# Nanobody mutants against a Megamimivirinae ankyrin repeat protein

The site on this Megamimivirinae ankyrin repeat protein mixes acidic side chains with exposed hydrophobic ones on a largely helical surface. A binder has to cover the greasy parts without leaving the nearby carboxylates short of water or polar partners.

Target sequence, possibly a single domain: MDNNFDIIFQLVQNKFLDIDIDKDEIKLIFNEFSCEDNIELLVDKISYKWINDKFYDLYSSSKDVTIYLKYIDVNYDEGINILLACQNNDIEMLEKLLNLKPSIDLSDILASSLHKGNLDQVKMLMSYGADPSKIGPYTTAFFNHKHITLFLLEHERAQDFFGEKYACYKNEFNL

Starting nanobody (VHH): DVQLVESGGGLVQPGGSLRLSCAASESISGIRVLAWYRQGPGEQRELVAVIRKGGQAIYADSVKGRFTISRDNAKNMVYLLMSNLRPEDTAVYYCNRLGGRPWGQGTQVTVSS

This is the structural model for those sequences.
Amino acid sequence: MDNNFDIIFQLVQNKFLDIDIDKDEIKLIFNEFSCEDNIELLVDKISYKWINDKFYDLYSSSKDVTIYLKYIDVNYDEGINILLACQNNDIEMLEKLLNLKPSIDLSDILASSLHKGNLDQVKMLMSYGADPSKIGPYTTAFFNHKHITLFLLEHERAQDFFGEKYACYKNEFNL
Amino acid sequence: DVQLVESGGGLVQPGGSLRLSCAASESISGIRVLAWYRQGPGEQRELVAVIRKGGQAIYADSVKGRFTISRDNAKNMVYLLMSNLRPEDTAVYYCNRLGGRPWGQGTQVTVSS
């Protein structure tokens, strides 16, 4: 079994040629899967865990990670990389991640973008299914960011978004 | 399922500090992303801070520079150190895994002069 680790490490490294992979990191993951006898399956499991664990750090370090998007699970760590793209105000990466069709609830991420007053992120998240009505019935974020409030008031679902505050906000914006 | 119980809230003056604690019923070492949320009176829930297993943190702009999230996997604890508190920080604060449910009772923080 220990002779197989060097082969497995080399096979994992070959999947990510532009990254200098820390052999100790792979050893830790390898020890988690030590019961697996199928080398190809073991390499896939180790590669999956490693790139999904590491993607955040690679992206945060200003490395161009676009080529690695095909290897990640966009739902990993409850969509942490989507949140990071929003935090970085990186609309291009946000779109790329959302095109991977996340199955997670985007409500927390949408709420963060609403509180920031970032209309581009709000529009992008909503176009991929994020729903302002799921965030809660009252929101100071809507009121504090008039450009977002106006955008949401003009939406066909505006009454769902604002609930009992709809008439009040509509009157305030003369709509 | 891991139970997460918040504590450490209270009444504090503007400019003050407070440390919130979140105690887990089981090991948190397998929970990859932990979070603090808050909900003020009549407001939607806001994601305040997250911390990954490796210690990397993300903060809401409203608290960046004033709040620090930390986790102690050995003690099964998550913390939120809040400094330079403002009246708009008044809320019930909740701890959970990112995206997790159900939510606990929370702990009330009130910032009032």

All structures and outcomes here are model predictions, plausible but never measured. Numbering is sequential along each chain and follows no antibody scheme. Mutations were always in the binder, and each mutant was built on and compared with the reference, the best design up to that point.

## 1. Q56F

Binder Q56, in CDR2, lay against target Y56 and hydrogen-bonded to target D57. The mutant ranked lower. Phenylalanine made no lasting contact, and probably suffered from having no donor to offer the carboxylate.

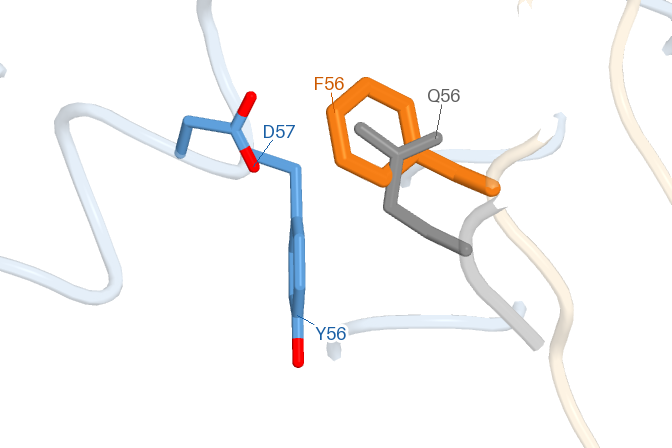
Q56F near target Y56 and D57, with the old side chain in gray, the new one in orange and target residues in blue. Only one of the repeated predictions is pictured each time, with dashes for its possible hydrogen bonds; a bond that most other predictions lack is treated as absent in the text.

## 2. L98N

In CDR3, binder L98 rested against target E78. With asparagine there, the design ranked far lower and the model could not place it reliably. A shorter, polar side chain may have removed needed hydrophobic packing.

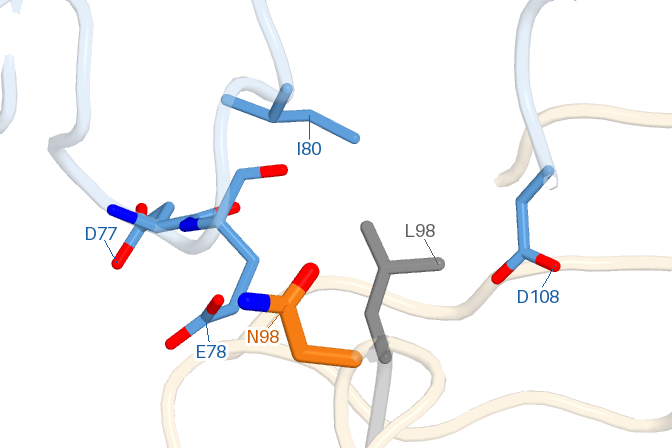
L98N overlaid on the reference pose, near target D77, E78, I80 and D108.

## 3. R52N + L98H

Binder R52, in CDR2, leaned on target Y56 and formed a salt bridge with target D57, while binder L98 touched target E78. The pair ranked far lower, with no dependable binding geometry. Losing the charge, the leucine's packing or both could have been responsible.

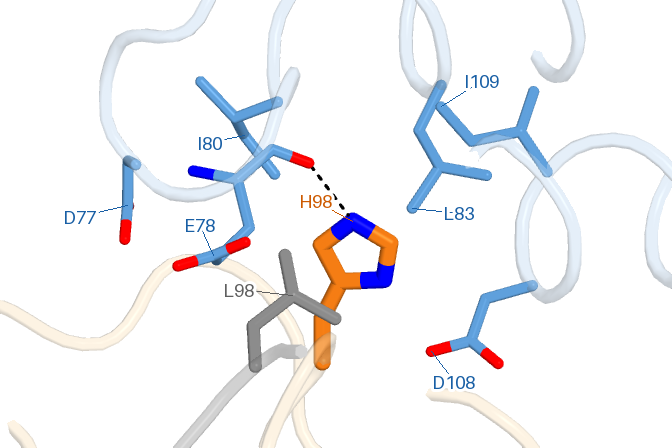
L98H near target E78, I80, L83 and D108.

## 4. R32Y + V50A + R52F

In CDR1, binder R32 formed salt bridges with target D53 and D77, though it sat near the like charge of target K49. Binder V50 (CDR2) touched target L83, and binder R52 met target Y56 and D57. This mutant ranked far lower, and its placement was uncertain. It removed positive charge facing an acidic patch and trimmed a hydrophobic contact, so no single cause could be assigned.

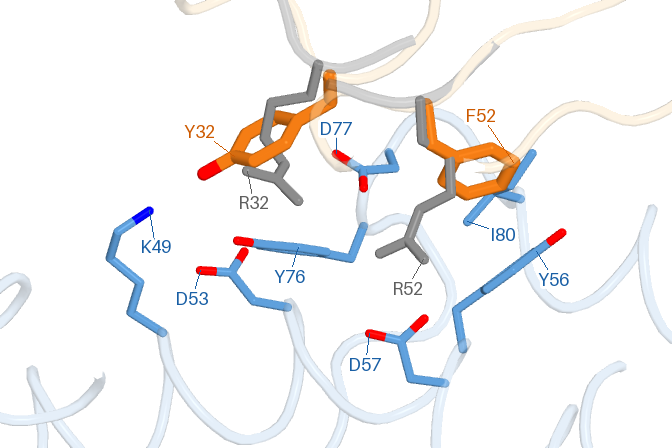
R32Y and R52F overlaid on the reference pose, near target K49, D53, Y56, D57 and D77.

## 5. R101Y

Binder R101, in CDR3, had no persistent partner on the target. Tyrosine ranked far lower and left the model unsure of the complex. The contacts did not explain this, although arginine may have supplied longer-range attraction to the acidic surface.

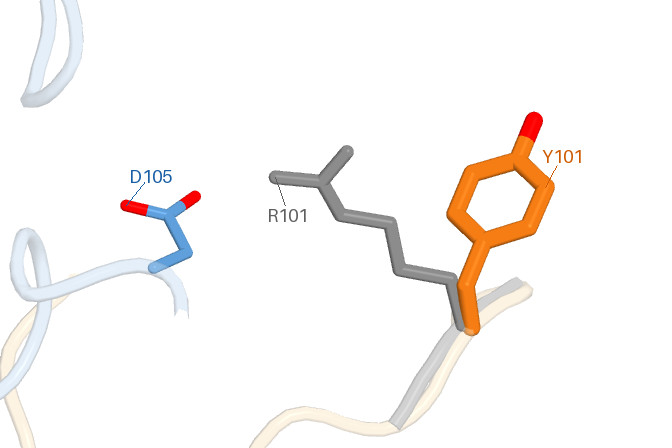
R101Y overlaid on the reference pose, near target D105.

## 6. Y59L + L98F

Binder Y59, in CDR2, only grazed target Q87, and binder L98 lay against target E78. The mutant ranked higher and became the reference.

Binder F98 kept the contact with target E78 and also reached target L83 and D108. Binder L59 still just brushed target Q87, and binder I58 lost touch with target Y56. The larger nonpolar ring plausibly filled the space better, but neither mutation was tested alone.

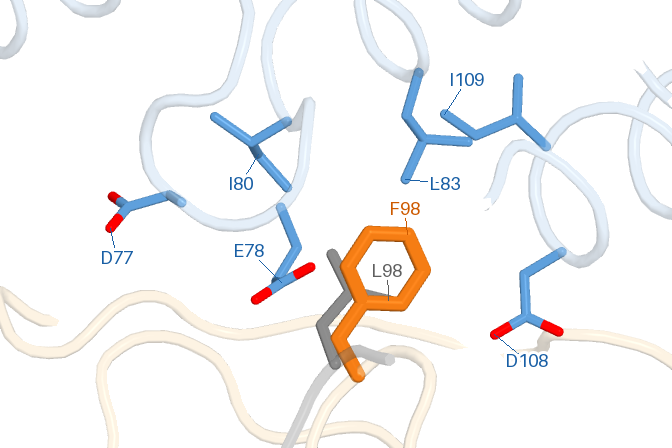
L98F near target E78, L83 and D108.

## 7. R52G + F98M

Binder R52 now paired with target D53 and D77 and lay along target Y56 and I80. Binder F98 covered target E78, L83 and D108. Replacing both gave a design that ranked far lower and had no well-defined pose. Glycine offers neither charge nor side-chain packing, and flexible methionine may have been a poor substitute for a flat ring.

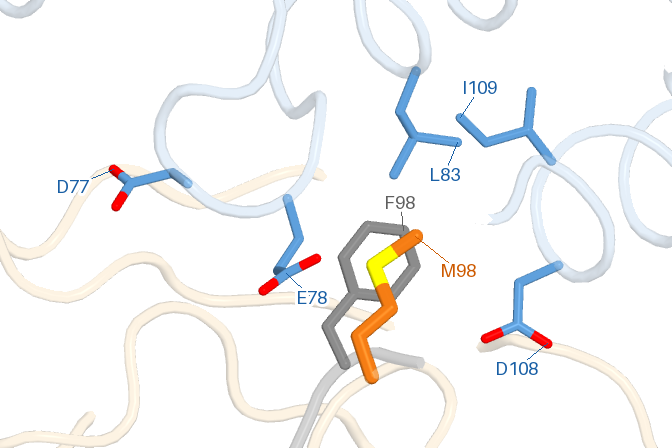
F98M near target E78, L83 and D108.

## 8. F98N + R101Y

The binder's F98 sat against target E78, L83 and D108, whereas its R101 still lacked a stable contact. The combination ranked far lower, without a trustworthy docking arrangement. Asparagine at 98 and tyrosine at 101 had each done the same to the starting design, so both probably contributed.

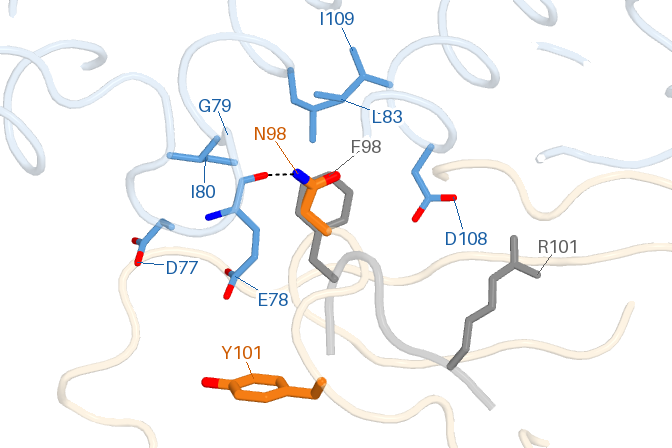
F98N and R101Y near target E78, L83 and D108.

## 9. R32N

Binder R32 lay against target Y76 and D77, hydrogen-bonding to the former and forming a salt bridge with the latter. Asparagine ranked higher and was carried forward.

It made only glancing contact with target D77 and E78, and binder E43 came away from target T140. These contacts did not account for the gain. Binder R52 also paired with target D77, so this arginine may have been redundant.

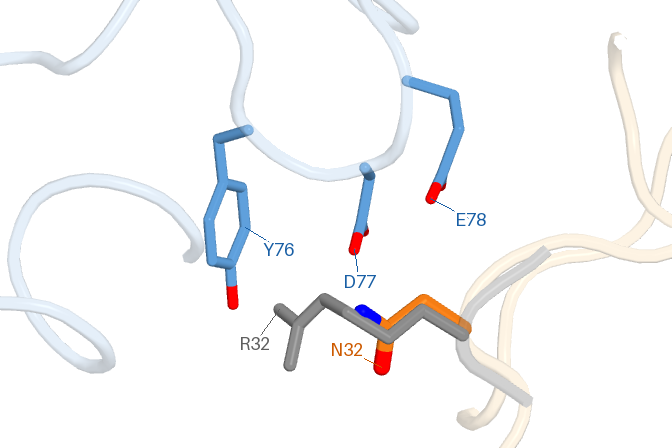
R32N near target Y76, D77 and E78.

## 10. I58V + L59G

In CDR2, binder I58 nestled against target I80, L83, L84 and Q87, and binder L59 skimmed target Q87. The mutant ranked far lower.

Binder V58 reached only target Q87, which G59 still grazed. Binder R45 lost a backbone hydrogen bond to target H115, while binder E43 regained target T140. The shorter valine's withdrawal from the hydrophobic patch was a likely cause, though glycine may also have loosened the backbone.

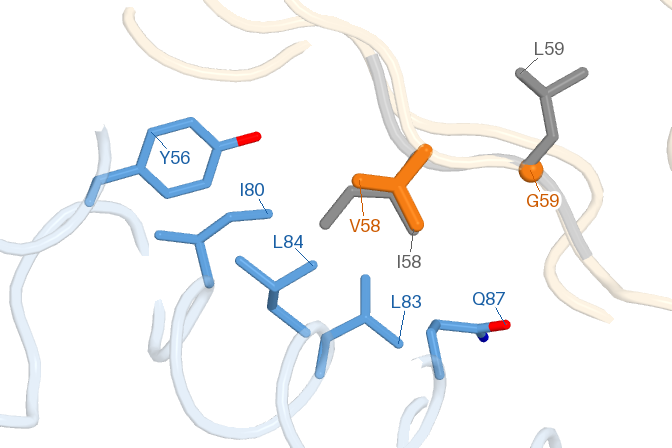
I58V and L59G near target I80, L83, L84 and Q87.

## 11. V33I + R52F

Binder V33, in CDR1, touched target D77, and binder R52 spanned target D53, Y56, D77 and I80. This design ranked far lower, and the model found no convincing complex. Phenylalanine can pack but cannot pair with aspartates, which probably mattered. Crowding by isoleucine could not be excluded.

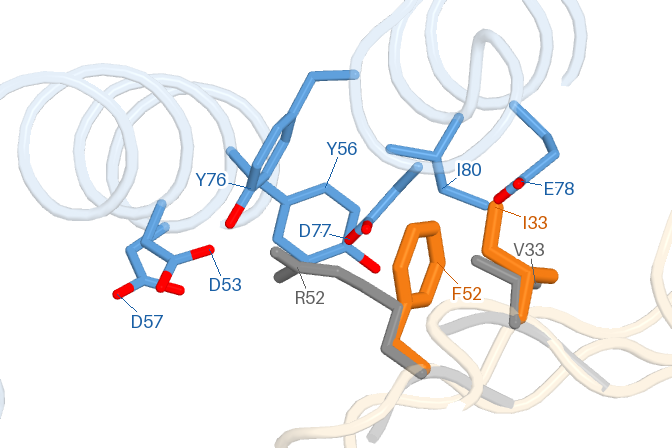
V33I and R52F overlaid on the reference pose, near target D53, Y56, D77 and I80.

## 12. N32R + R52Y

Binder N32 was in light contact with target D77 and E78, while binder R52 held its salt bridges to target D53 and D77. The result ranked far lower and could not be positioned with confidence. Earlier references had docked with arginine at 32, making R52Y the likelier cause. Positive charge at 32 apparently could not replace it at 52.

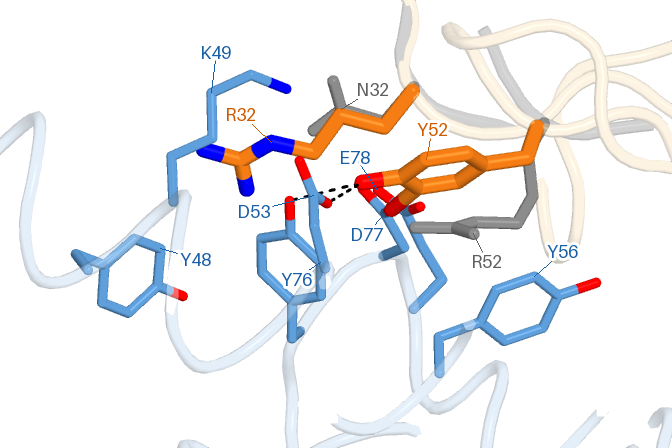
N32R and R52Y near target D53, Y56, D77 and E78.

## 13. K53N + G54R + G99Q

Binder K53 and G54, in CDR2, had no consistent target contacts. In CDR3, the backbone of binder G99 hydrogen-bonded to target D108. The triple mutant ranked higher and took over as the reference.

Binder R54 settled against target D53 and formed salt bridges with it and target D57, which also gained a hydrogen bond from binder Q56. Binder Q99 hydrogen-bonded to the backbone of target E78 and D105, while binder N53 stayed unengaged. The longer side chains at 54 and 99 probably helped by reaching polar partners, but their shares were not separated.

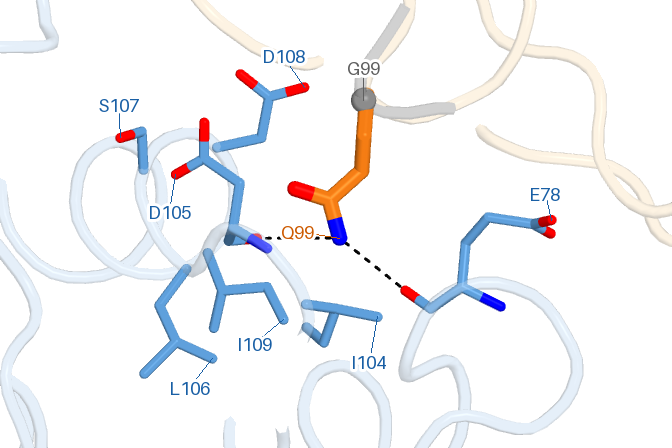
G99Q near target E78, D105 and D108.

## 14. N32G

Binder N32 had only marginal contact with target D77 and E78. Glycine ranked about level, so asparagine stayed.

Binder G32 brushed target D77, binder V33 picked up target I80, and binder R54 lost its salt bridge to target D53. The asparagine side chain seemed to contribute little, suggesting that the earlier gain came from removing arginine.

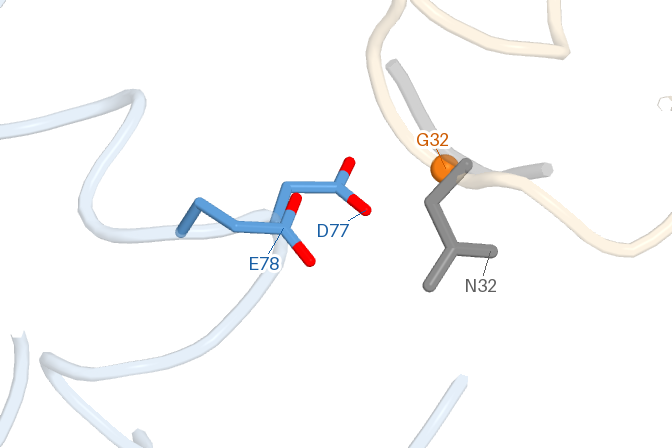
N32G near target D77 and E78.

## 15. I58T + F98Y

Binder I58 covered target I80, L83, L84 and Q87, and binder F98 now rested on target E78 and L83. Together the mutations ranked far lower.

Binder T58 kept target Q87 and hydrogen-bonded to target Y56, but left the hydrophobic patch. Binder Y98 retained the ring's contacts and added target I80. Elsewhere, polar contacts formed with target D57 and D77, while binder Y37, Q44 and R52 lost packing against target D108, F142 and I80, respectively. As with valine, poorer coverage at 58 was a plausible cause, though the tyrosine hydroxyl may also have been costly.

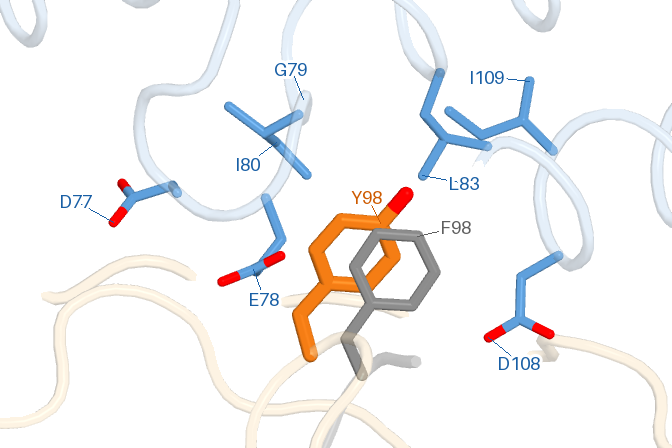
F98Y near target E78, I80 and L83.

## 16. V50T + R101V

Binder V50 touched target L83, and binder R101 by now formed a salt bridge with target D108. The mutant ranked lower and was not kept.

Binder T50 contacted target I80 instead, and binder V101 had no lasting partner. Binder R52 left target D77 and I80 for target D57, while binder N32 engaged target D77. The lost salt bridge at 101 and a hydroxyl beside the hydrophobic patch could each have counted against it.

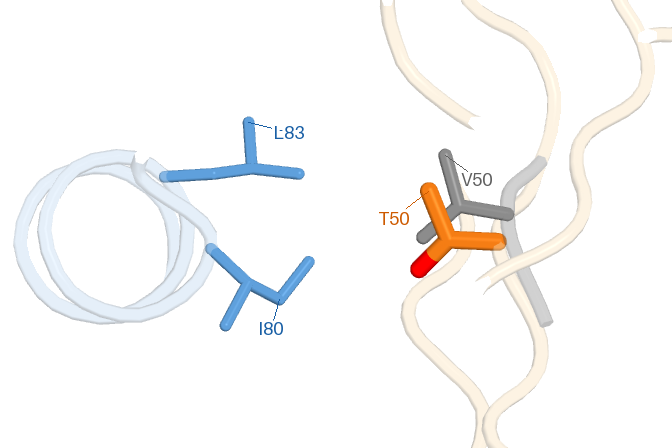
V50T near target I80 and L83.

## The best design

Mutant 13 was the best overall and ranked far higher than the start, with a confidently predicted interface. It carried R32N + K53N + G54R + Y59L + L98F + G99Q.

Final sequence: DVQLVESGGGLVQPGGSLRLSCAASESISGINVLAWYRQGPGEQRELVAVIRNRGQAILADSVKGRFTISRDNAKNMVYLLMSNLRPEDTAVYYCNRFQGRPWGQGTQVTVSS

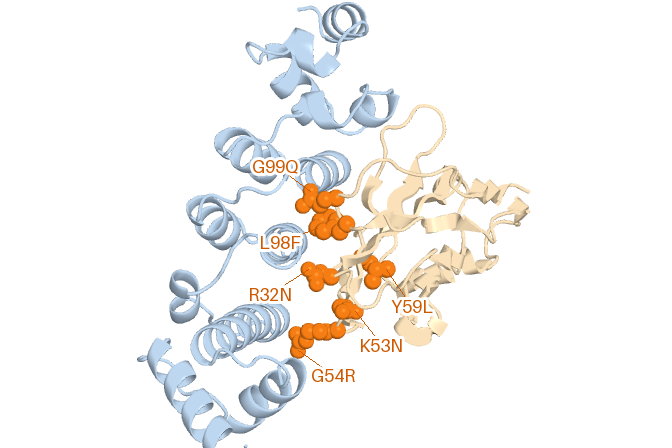
The final complex, with the target in pale blue, the binder in pale orange and side chains that differ from the start as orange spheres.

## What the predictions favor

The predictions favor nonpolar packing on target I80, L83 and L84, supplied by binder I58, V50 and F98. Around it they favor binder arginines at 52 and 54 for target D53, D57 and D77, and at 101 for target D108. Hydrogen-bonding glutamines suit binder positions 56 and 99, and a small neutral residue suffices at 32. The binder's framework also contributes, though it was never varied: Y37 meets target D108, Q44 meets target I135 and F142, R45 and E46 meet target H115, and L47 meets target L83.

The model argues against phenylalanine at binder position 56, asparagine at 98 and tyrosine at 101. Replacing R52, shortening I58 and putting polar groups on the hydrophobic patch also look best avoided, although that evidence came from combined mutations.